The target is the catalytic domain of a peptidase S9 (prolyl oligopeptidase) family protein, or a portion of it. Its site comprises a helix near the C-terminus, with a nonpolar face flanked by charged residues, and a neighboring strand and loops.

Target sequence: MTANLLAHAPALFCCGIARSGAYNRTLTPFGFQAETRTLWQAPGVYAAMSPYLYAHRIEAPLLLIHGEADANPGTAVLQSERMYGALKGHGKAARLVLLPHEGHGYRARESVLHVLAEMTDWLEKYCRGGGGGGARARERAGHRGAGG

Starting minibinder, 87 residues: SLLSRAPARLVVEPSGGGGGAMILFVRNPKPPKLSDAQFREALLQILEIMSQEVERGSDDDDDDDEETEAILAEMRARVERLLARLR

This is the structural model for those sequences.
């Protein structure tokens, strides 16, 4: 997972972009993907598969994108909201983009083009010039129109 | 020559399964910049990822095929404009 890799090898990346992720497997404690054991049977596996627990080690700027109506059990929007909160609470460069009325896949033309713009802007900001070398992105709001 | 290394690879890892989650790494073999060629490749991979997303999300309705193609064309045009800035 992108966030796990960023937490365990932070010097390798100029930025990360994660869409509709599952960052905290304890939010699905009765199994996930191929894991059939519960959180209480295999707590070490759940912790190892939860980049949320290692958000303090992420140094690359991380763009998080999520549909607010995501109905997939393991990737509810709470996953991205809590991951963003953890990153910002540790002073990391992070941006959260929430798409109203979108689920796990994006349907509206405006949503697809908005996501494309966010992804390409993030790449251009942190990977092309000298502006994106650290964990300290400034004043980027997830709100349209206002920021800079 | 010996000064050039293999281009930094854009490591794209889906979040597992067919849920539509895409996780994008932008690996930099030297912090923090990509060369123009690496940056071009990263933009093209973003376009490919998002194009797959649009294609996967389309209905089988015939009218939706035209809308889907219009979205894909607009996405290509936007990325081509960014690529043109690289010289």
């Amino acid at each position: 997972m992108t966030a796990n890799l960023l937490a365990h090898a932070p010097a390798l990346f100029c930025c990360g972009i994660a869409r509709s992720g599952a960052y905290n497997r304890t939010l699905t404690p009765f199994g996930f993907q191929a894991e059939t054991r519960t959180l209480w049977q295999a707590p070490g596996v759940y912790a190892a598969m939860s980049p949320y627990l290692y958000a303090h080690r992420i140094e690359a700027p991380l763009l998080l994108i999520h549909g607010e109506a995501d109905a997939n059990p393991g990737t509810a929007v709470l996953q991205s909201e809590r991951m963003y909160g953890a990153l910002k609470g540790h002073g990391k460069a992070a941006r959260l983009v929430l798409l109203p009325h979108e689920g796990h896949g994006y349907r509206a033309r405006e949503s697809v083009l908005h996501v494309l713009a966010e992804m390409t802007d993030w790449l251009e900001k942190y990977c092309r010039g000298g502006g994106g070398g650290g964990a300290r992105a400034r004043e980027r709001a997830g709100h349209r129109g206002a920021g800079g | 020559s010996l000064l050039s290394r293999a281009p930094a690879r854009l490591v794209v890892e889906p979040s597992g399964g067919g849920g539509g989650a895409m996780i994008l790494f932008v690996r930099n073999p030297k912090p923090p910049k990509l060369s123009d060629a690496q940056f071009r490749e990263a933009l093209l991979q973003i376009l490919e990822i998002m194009s797959q997303e649009v294609e996967r999300g389309s209905d089988d309705d015939d009218d939706d095929d035209e809308e889907t193609e219009a979205i894909l064309a607009e996405m290509r045009a936007r990325v081509e404009r960014l690529l043109a800035r690289l010289r």

The binder meets the target through a long loop and two helices. Each mutant is built on the best design so far, called the parent. All structures and binding effects are computed predictions, untested by experiment.

## L24I/F39Y/E53Q/R78D

Would L24I/F39Y/E53Q/R78D strengthen the binder's grip? No, the predicted grip is far weaker, and the parent stays. Binder Gln53 keeps only a hydrogen bond to target Arg19, where glutamate makes a salt bridge. The short Asp78 scarcely reaches target Leu113 and Leu116, which arginine's long chain covers. Either loss could contribute.

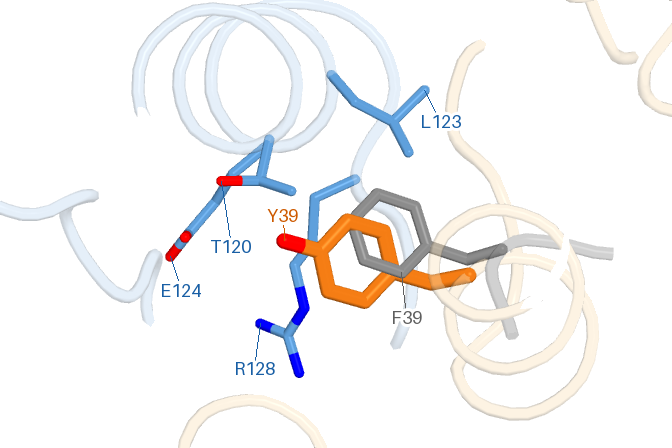
F39Y, with the old side chain gray, the new one orange, and target Thr120, Leu123, Glu124 and Arg128 blue. Here and below, any dashes link polar atoms that lie close in one sampled model; the discussion ignores those that don't recur across predictions.

## L24I/F39Y/E67A

Is the L24I/F39Y/E67A mutant a better binder than the parent? No, they are predicted to be on par, so the parent stays. Binder Tyr39 lies against target Leu123, Glu124 and Arg128 as phenylalanine does, and Ile24 keeps its backbone bond to target Ile17. Although the pose shifts, this suggests that E53Q, R78D or both drive the previous decline.

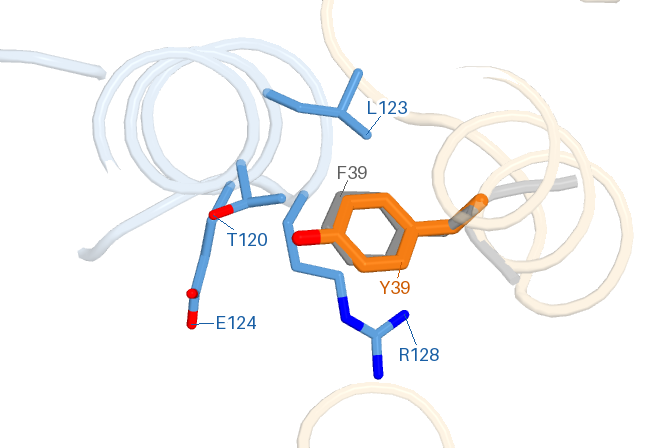
F39Y beside target Leu123, Glu124 and Arg128.

## L43S/V79I/L86W

Weaker or stronger: the binder with L43S/V79I/L86W? Weaker, in the model. Binder Leu43 rests on target Thr120 and Leu123, whereas the small, polar serine only grazes Leu123. Ile79 also loosens contact with target Leu116, while Trp86 still meets target Arg128. Thinner nonpolar coverage of the target helix is a plausible cause.

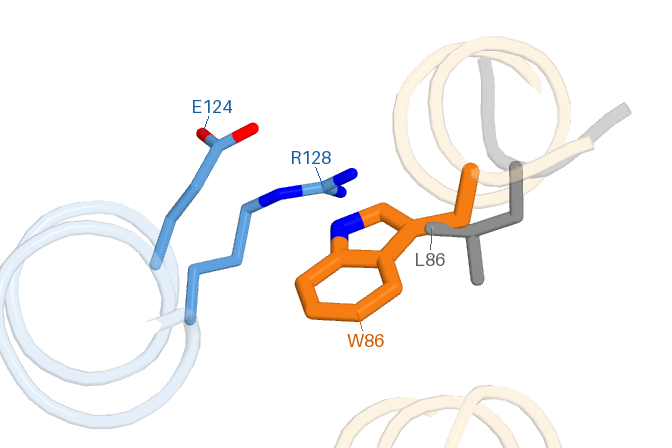
L86W beside target Glu124 and Arg128.

## L24H/V54F/E74I

Would dropping L24H/V54F/E74I mean missing a better binder? No, predicted binding declines. The new side chains keep their respective target partners, Ile17, Val112 and Leu113, but binder Arg78 loses target Leu116. The bulkier Phe54 may disturb the fit, though the contacts give no clear explanation.

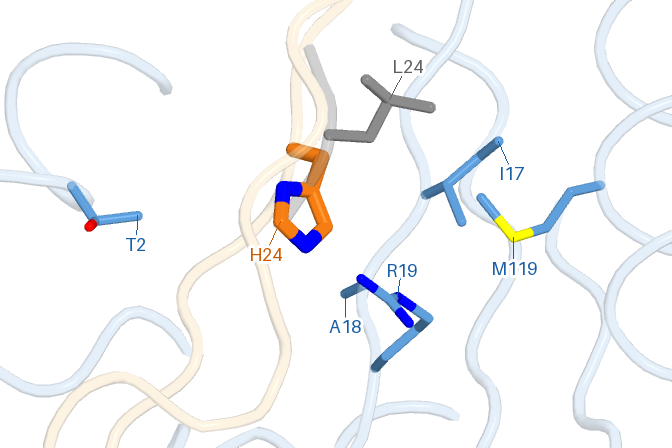
L24H near target Ile17, Ala18 and Arg19.

## E13Y/M50R/E74V

Would E13Y/M50R/E74V be worth keeping? No, modeled binding declines. Binder Arg50 still lies on target Val115 and Met119, as methionine does, but brings a positive charge close to target Arg19. That repulsion may outweigh the new contact between binder Tyr13 and target Thr2.

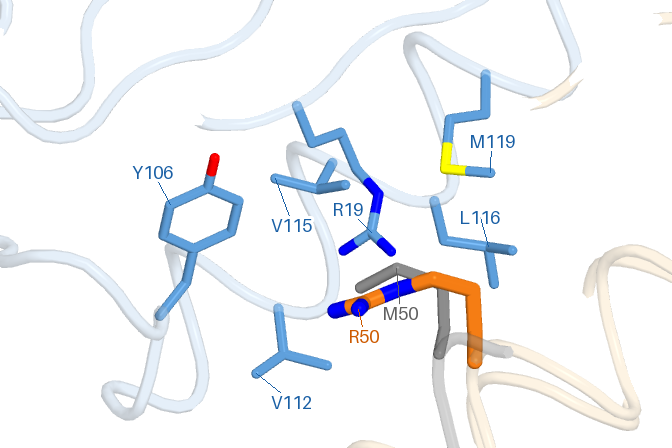
M50R among target Arg19, Val115 and Met119.

## G19Q/K33S/I71Y

Would G19Q/K33S/I71Y tighten the binder's hold? No, the computed hold is much weaker. Binder Ser33 lacks lysine's reach and only brushes target Gly129. Tyr71 gains a hydrogen bond to target Glu110 but leaves target Val112, and binder Met75 and Arg78 lose contacts too. The larger ring may unseat the binder's second helix.

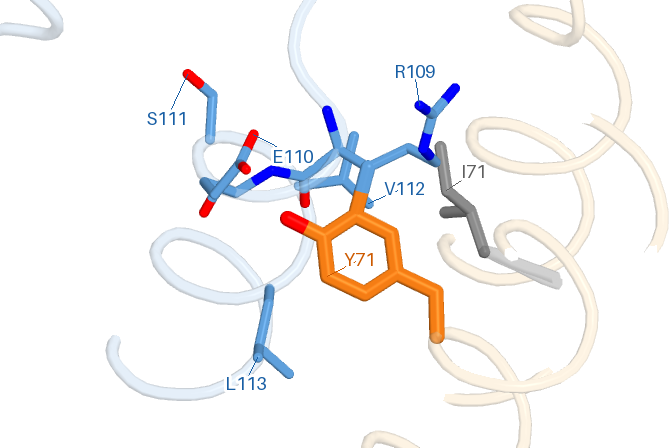
I71Y near target Arg109, Glu110 and Val112.

## I23Y/L34D/M75Y

Does the I23Y/L34D/M75Y mutant bind better than the parent? No, it is predicted to be a far poorer binder. It cannot be placed reliably on the target, so its contacts are unknown. In the parent, Leu34 nestles against target Cys14 and Cys127, a spot likely to disfavor charged aspartate, though either tyrosine could also interfere.

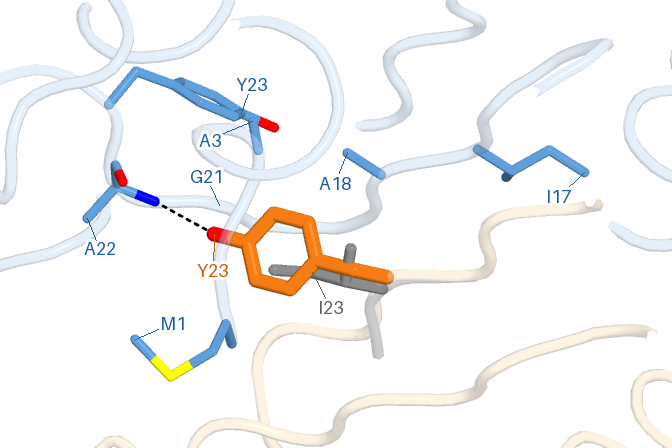
I23Y with target Ile17 and Ala18.

## G18L/A21T/I23M/D61H

Weaker or stronger: the binder with G18L/A21T/I23M/D61H? Stronger by prediction, and it becomes the parent. Binder Thr21 and Met23 form backbone hydrogen bonds with target Arg19 and Ile17. In the starting design these bonds come from Met22 and Leu24, suggesting that the loop slides along by one residue. The flexible Met23 also settles against target Ile17 and Met119, where isoleucine makes little contact. No single swap can take the credit.

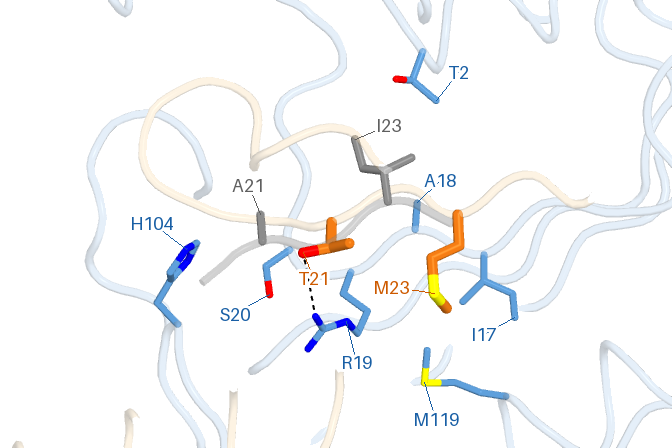
I23M and A21T along target Ile17, Arg19 and Met119.

## M22L/E53D/V54T

Would discarding M22L/E53D/V54T mean losing a better binder? No, binding is expected to decline. The parent's Met22 now touches target Thr2, Ala3, Leu6, Ala18 and Leu62, a cluster that branched leucine largely gives up. The more polar Thr54 eases off target Val112, while Asp53 preserves the salt bridge to target Arg19. Lost nonpolar contact seems the likelier cost.

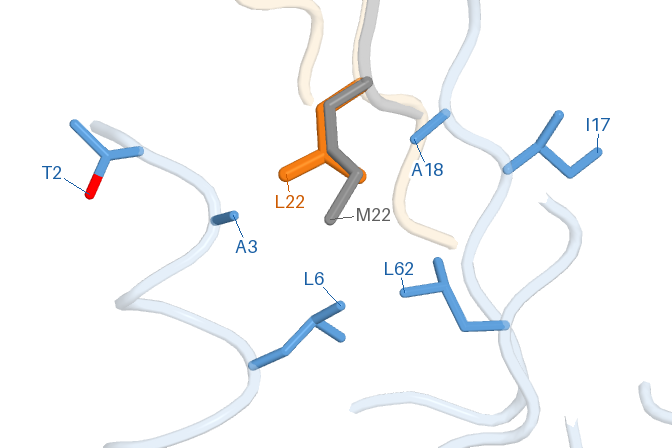
M22L among target Thr2, Ala3, Leu6, Ala18 and Leu62.

## K33P/F39T/E53D

Is K33P/F39T/E53D worth adopting? No, predicted binding falls sharply. Proline cannot donate the hydrogen bond that binder Lys33 gives to the backbone of target Tyr126. Thr39 bonds to target Arg128 but abandons the phenylalanine ring's contacts with target Leu123, Glu124 and Cys127. New polar links to Arg128 apparently cannot replace this close fit.

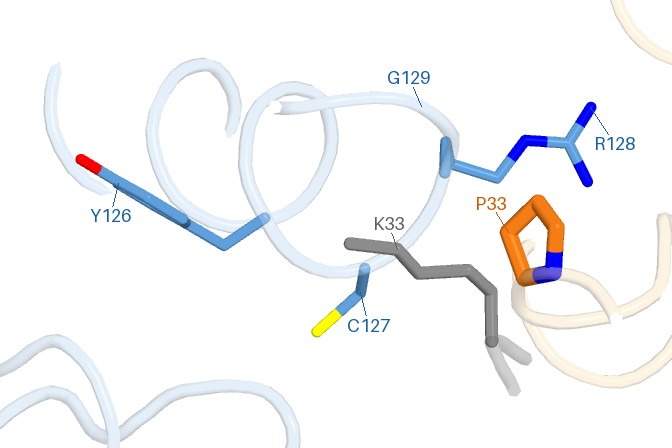
K33P beside target Tyr126, Cys127, Arg128 and Gly129.

## V11T/E13H/G16W/M75L

Would V11T/E13H/G16W/M75L strengthen the grip? No, modeled binding stays roughly level, and the parent is retained. The large binder Trp16 adds contact with target Met1, Ala3, Met49 and Pro51, but His13 loses glutamate's hydrogen bonds to target Met1 and Thr2. Leu75 covers the same target residues as methionine. Gains and losses may cancel.

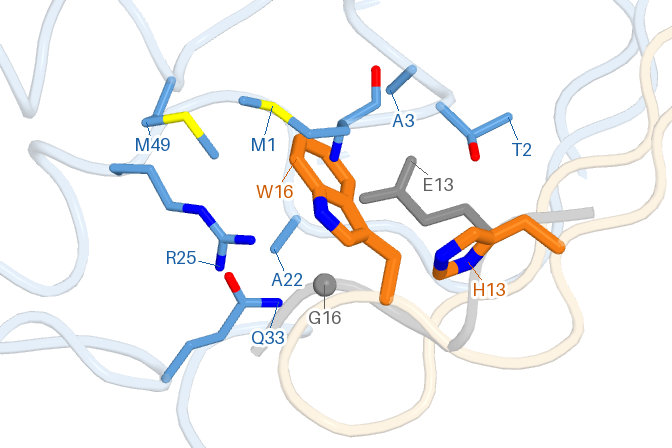
G16W and E13H near target Met1, Thr2, Ala3 and Met49.

## G19I/M22E/R27Y/L34H

Is the G19I/M22E/R27Y/L34H mutant a better binder than the parent? No, it is computed to be far poorer. Binder His34 has no lasting target contact, forfeiting leucine's seat on target Cys14 and Cys127 and its backbone bonds. Charged Glu22 largely loses methionine's mostly nonpolar cluster. The pose shifts and the loop's backbone bonds to target Ile17 and Arg19 disappear, so several losses probably combine.

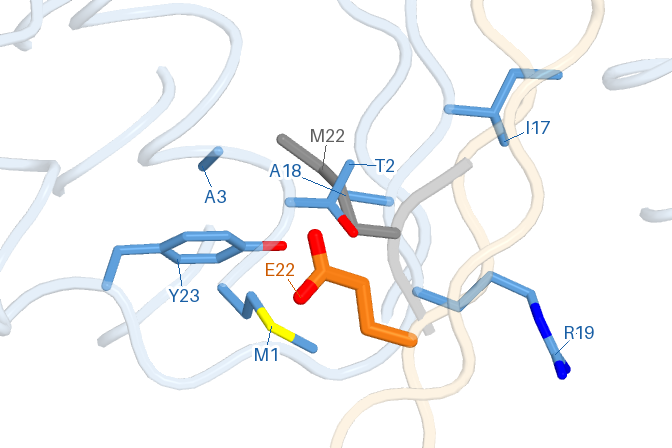
M22E near target Thr2, Ala3, Ala18 and Arg19.

## M23A/L43Y/M50H

Weaker or stronger: the binder with M23A/L43Y/M50H? Neither, by prediction, so the parent stays. Binder His50 keeps methionine's contacts with target Val115 and Met119, adds Val112 and Leu116, and hydrogen-bonds to the Val112 backbone. Tyr43 adds a hydrogen bond to target Glu124. These gains may be offset by binder Ala23 and Thr21 losing their backbone bonds to the target.

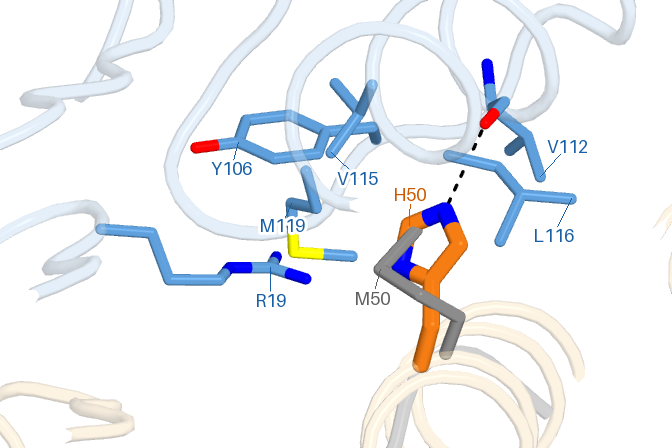
M50H among target Val112, Val115, Leu116 and Met119.

## M50H/G57V/M75A

Would dropping M50H/G57V/M75A mean missing a better binder? Yes, it is predicted to bind better and becomes the parent. Binder His50 again covers the target helix and bonds to the Val112 backbone, now also hydrogen-bonding to target Arg19. A ring that both donates and accepts hydrogen bonds seems suited to this partly polar spot. Val57 adds side-chain contact with target Gly105 and Arg107, while Ala75 surrenders most of methionine's contact. The swaps' separate shares are unknown.

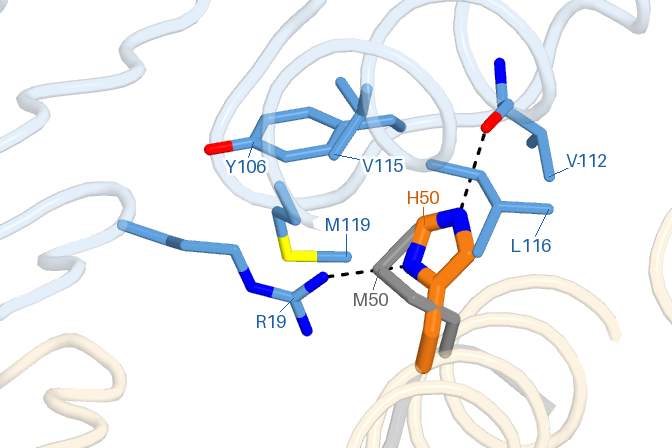
M50H with target Arg19, Val112, Val115, Leu116 and Met119.

## T21Q/F25V/H50Q

Would T21Q/F25V/H50Q be worth keeping? No, computed binding drops steeply. Binder Gln50 preserves histidine's hydrogen bonds but loses contact with target Val115, Leu116 and Met119. Gln21 and Val25 keep their backbone bonds, though valine offers less surface than phenylalanine. This hints that hydrogen bonds alone are insufficient at binder position 50.

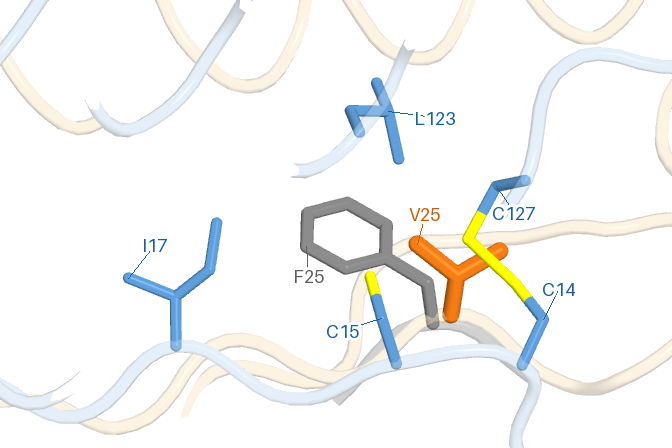
F25V near target Cys14, Cys15, Leu123 and Cys127.

## M23P/L24I/F39Y

Would M23P/L24I/F39Y tighten the binder's hold? Yes, predicted binding strengthens, and this mutant becomes the parent. Binder Tyr39 keeps phenylalanine's contacts and adds a hydrogen bond to the backbone of target Glu124. The pose shifts, and binder residues 21 to 24 lose target contacts, with Pro23 unable to donate a backbone bond. The contacts do not fully explain the gain, and F39Y also appears in earlier mutants that bring no improvement.

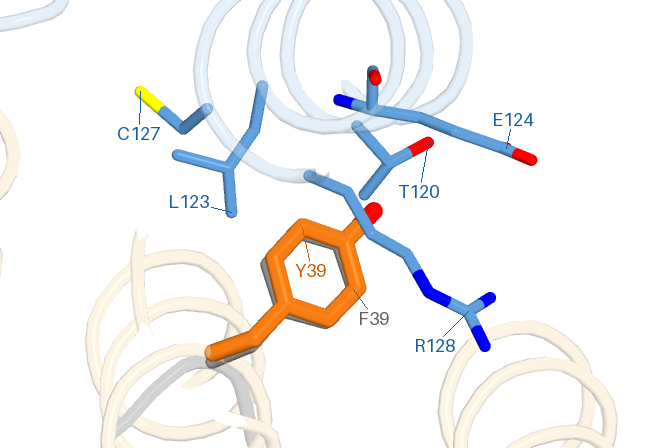
F39Y with target Leu123, Glu124, Cys127 and Arg128.

## N28H/L34F/E53M

Does the N28H/L34F/E53M mutant bind better than the parent? No, it is predicted to be far poorer, and the parent stays. No dependable bound arrangement emerges. The parent's Asn28 and Glu53 have little or no target contact, so suspicion falls on Phe34, whose ring may not fit leucine's place against target Cys14 and Cys127.

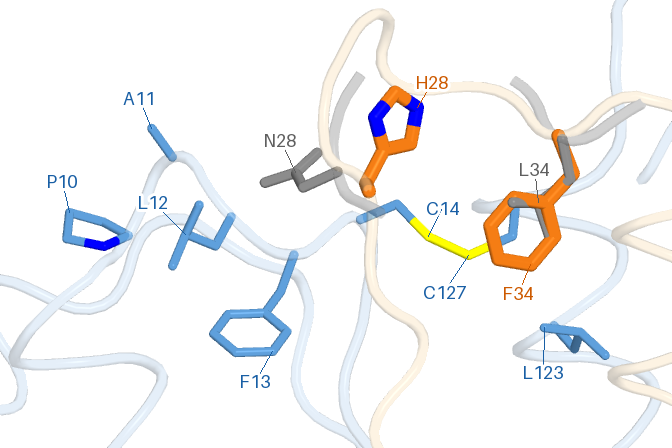
L34F and N28H with target Leu12, Cys14 and Cys127.

## What does this target want from a binder?

The best design is the M23P/L24I/F39Y mutant, built on G18L/A21T/I23M/D61H and then M50H/G57V/M75A. It is predicted to bind far better than the start, with a confidently modeled interface.

Final sequence: SLLSRAPARLVVEPSGGLGGTMPIFVRNPKPPKLSDAQYREALLQILEIHSQEVERVSDDHDDDDEETEAILAEARARVERLLARLR

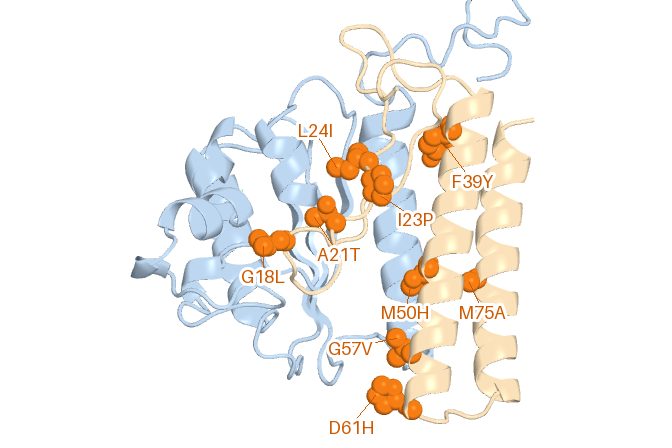
The final complex, with the target pale blue, the binder pale orange and side chains that differ from the start as orange spheres.

Because swaps come in groups, preferences at single positions are inferences. At the end of the target helix, the predictions favor binder Lys33, Leu34 and an aromatic residue at 39. Along the helix, they favor nonpolar coverage from binder Leu43, Ile46, Val54, Ile71, Val79 and Leu82, with His50 supplying both packing and hydrogen bonds. Binder Val57, His61 and Asp63 extend the interface to target Arg107, while the loop before Lys33 makes no steady contact in the final model.

The predictions argue most consistently against replacing binder Leu34, since aspartate, histidine and phenylalanine all accompany large declines. Every mutant replacing binder Lys33, Glu53 or Val54 also fares worse. Other swaps to avoid in the binder are small polar residues at 39 or 43, arginine or glutamine at 50, tyrosine at 71 and aspartate at 78.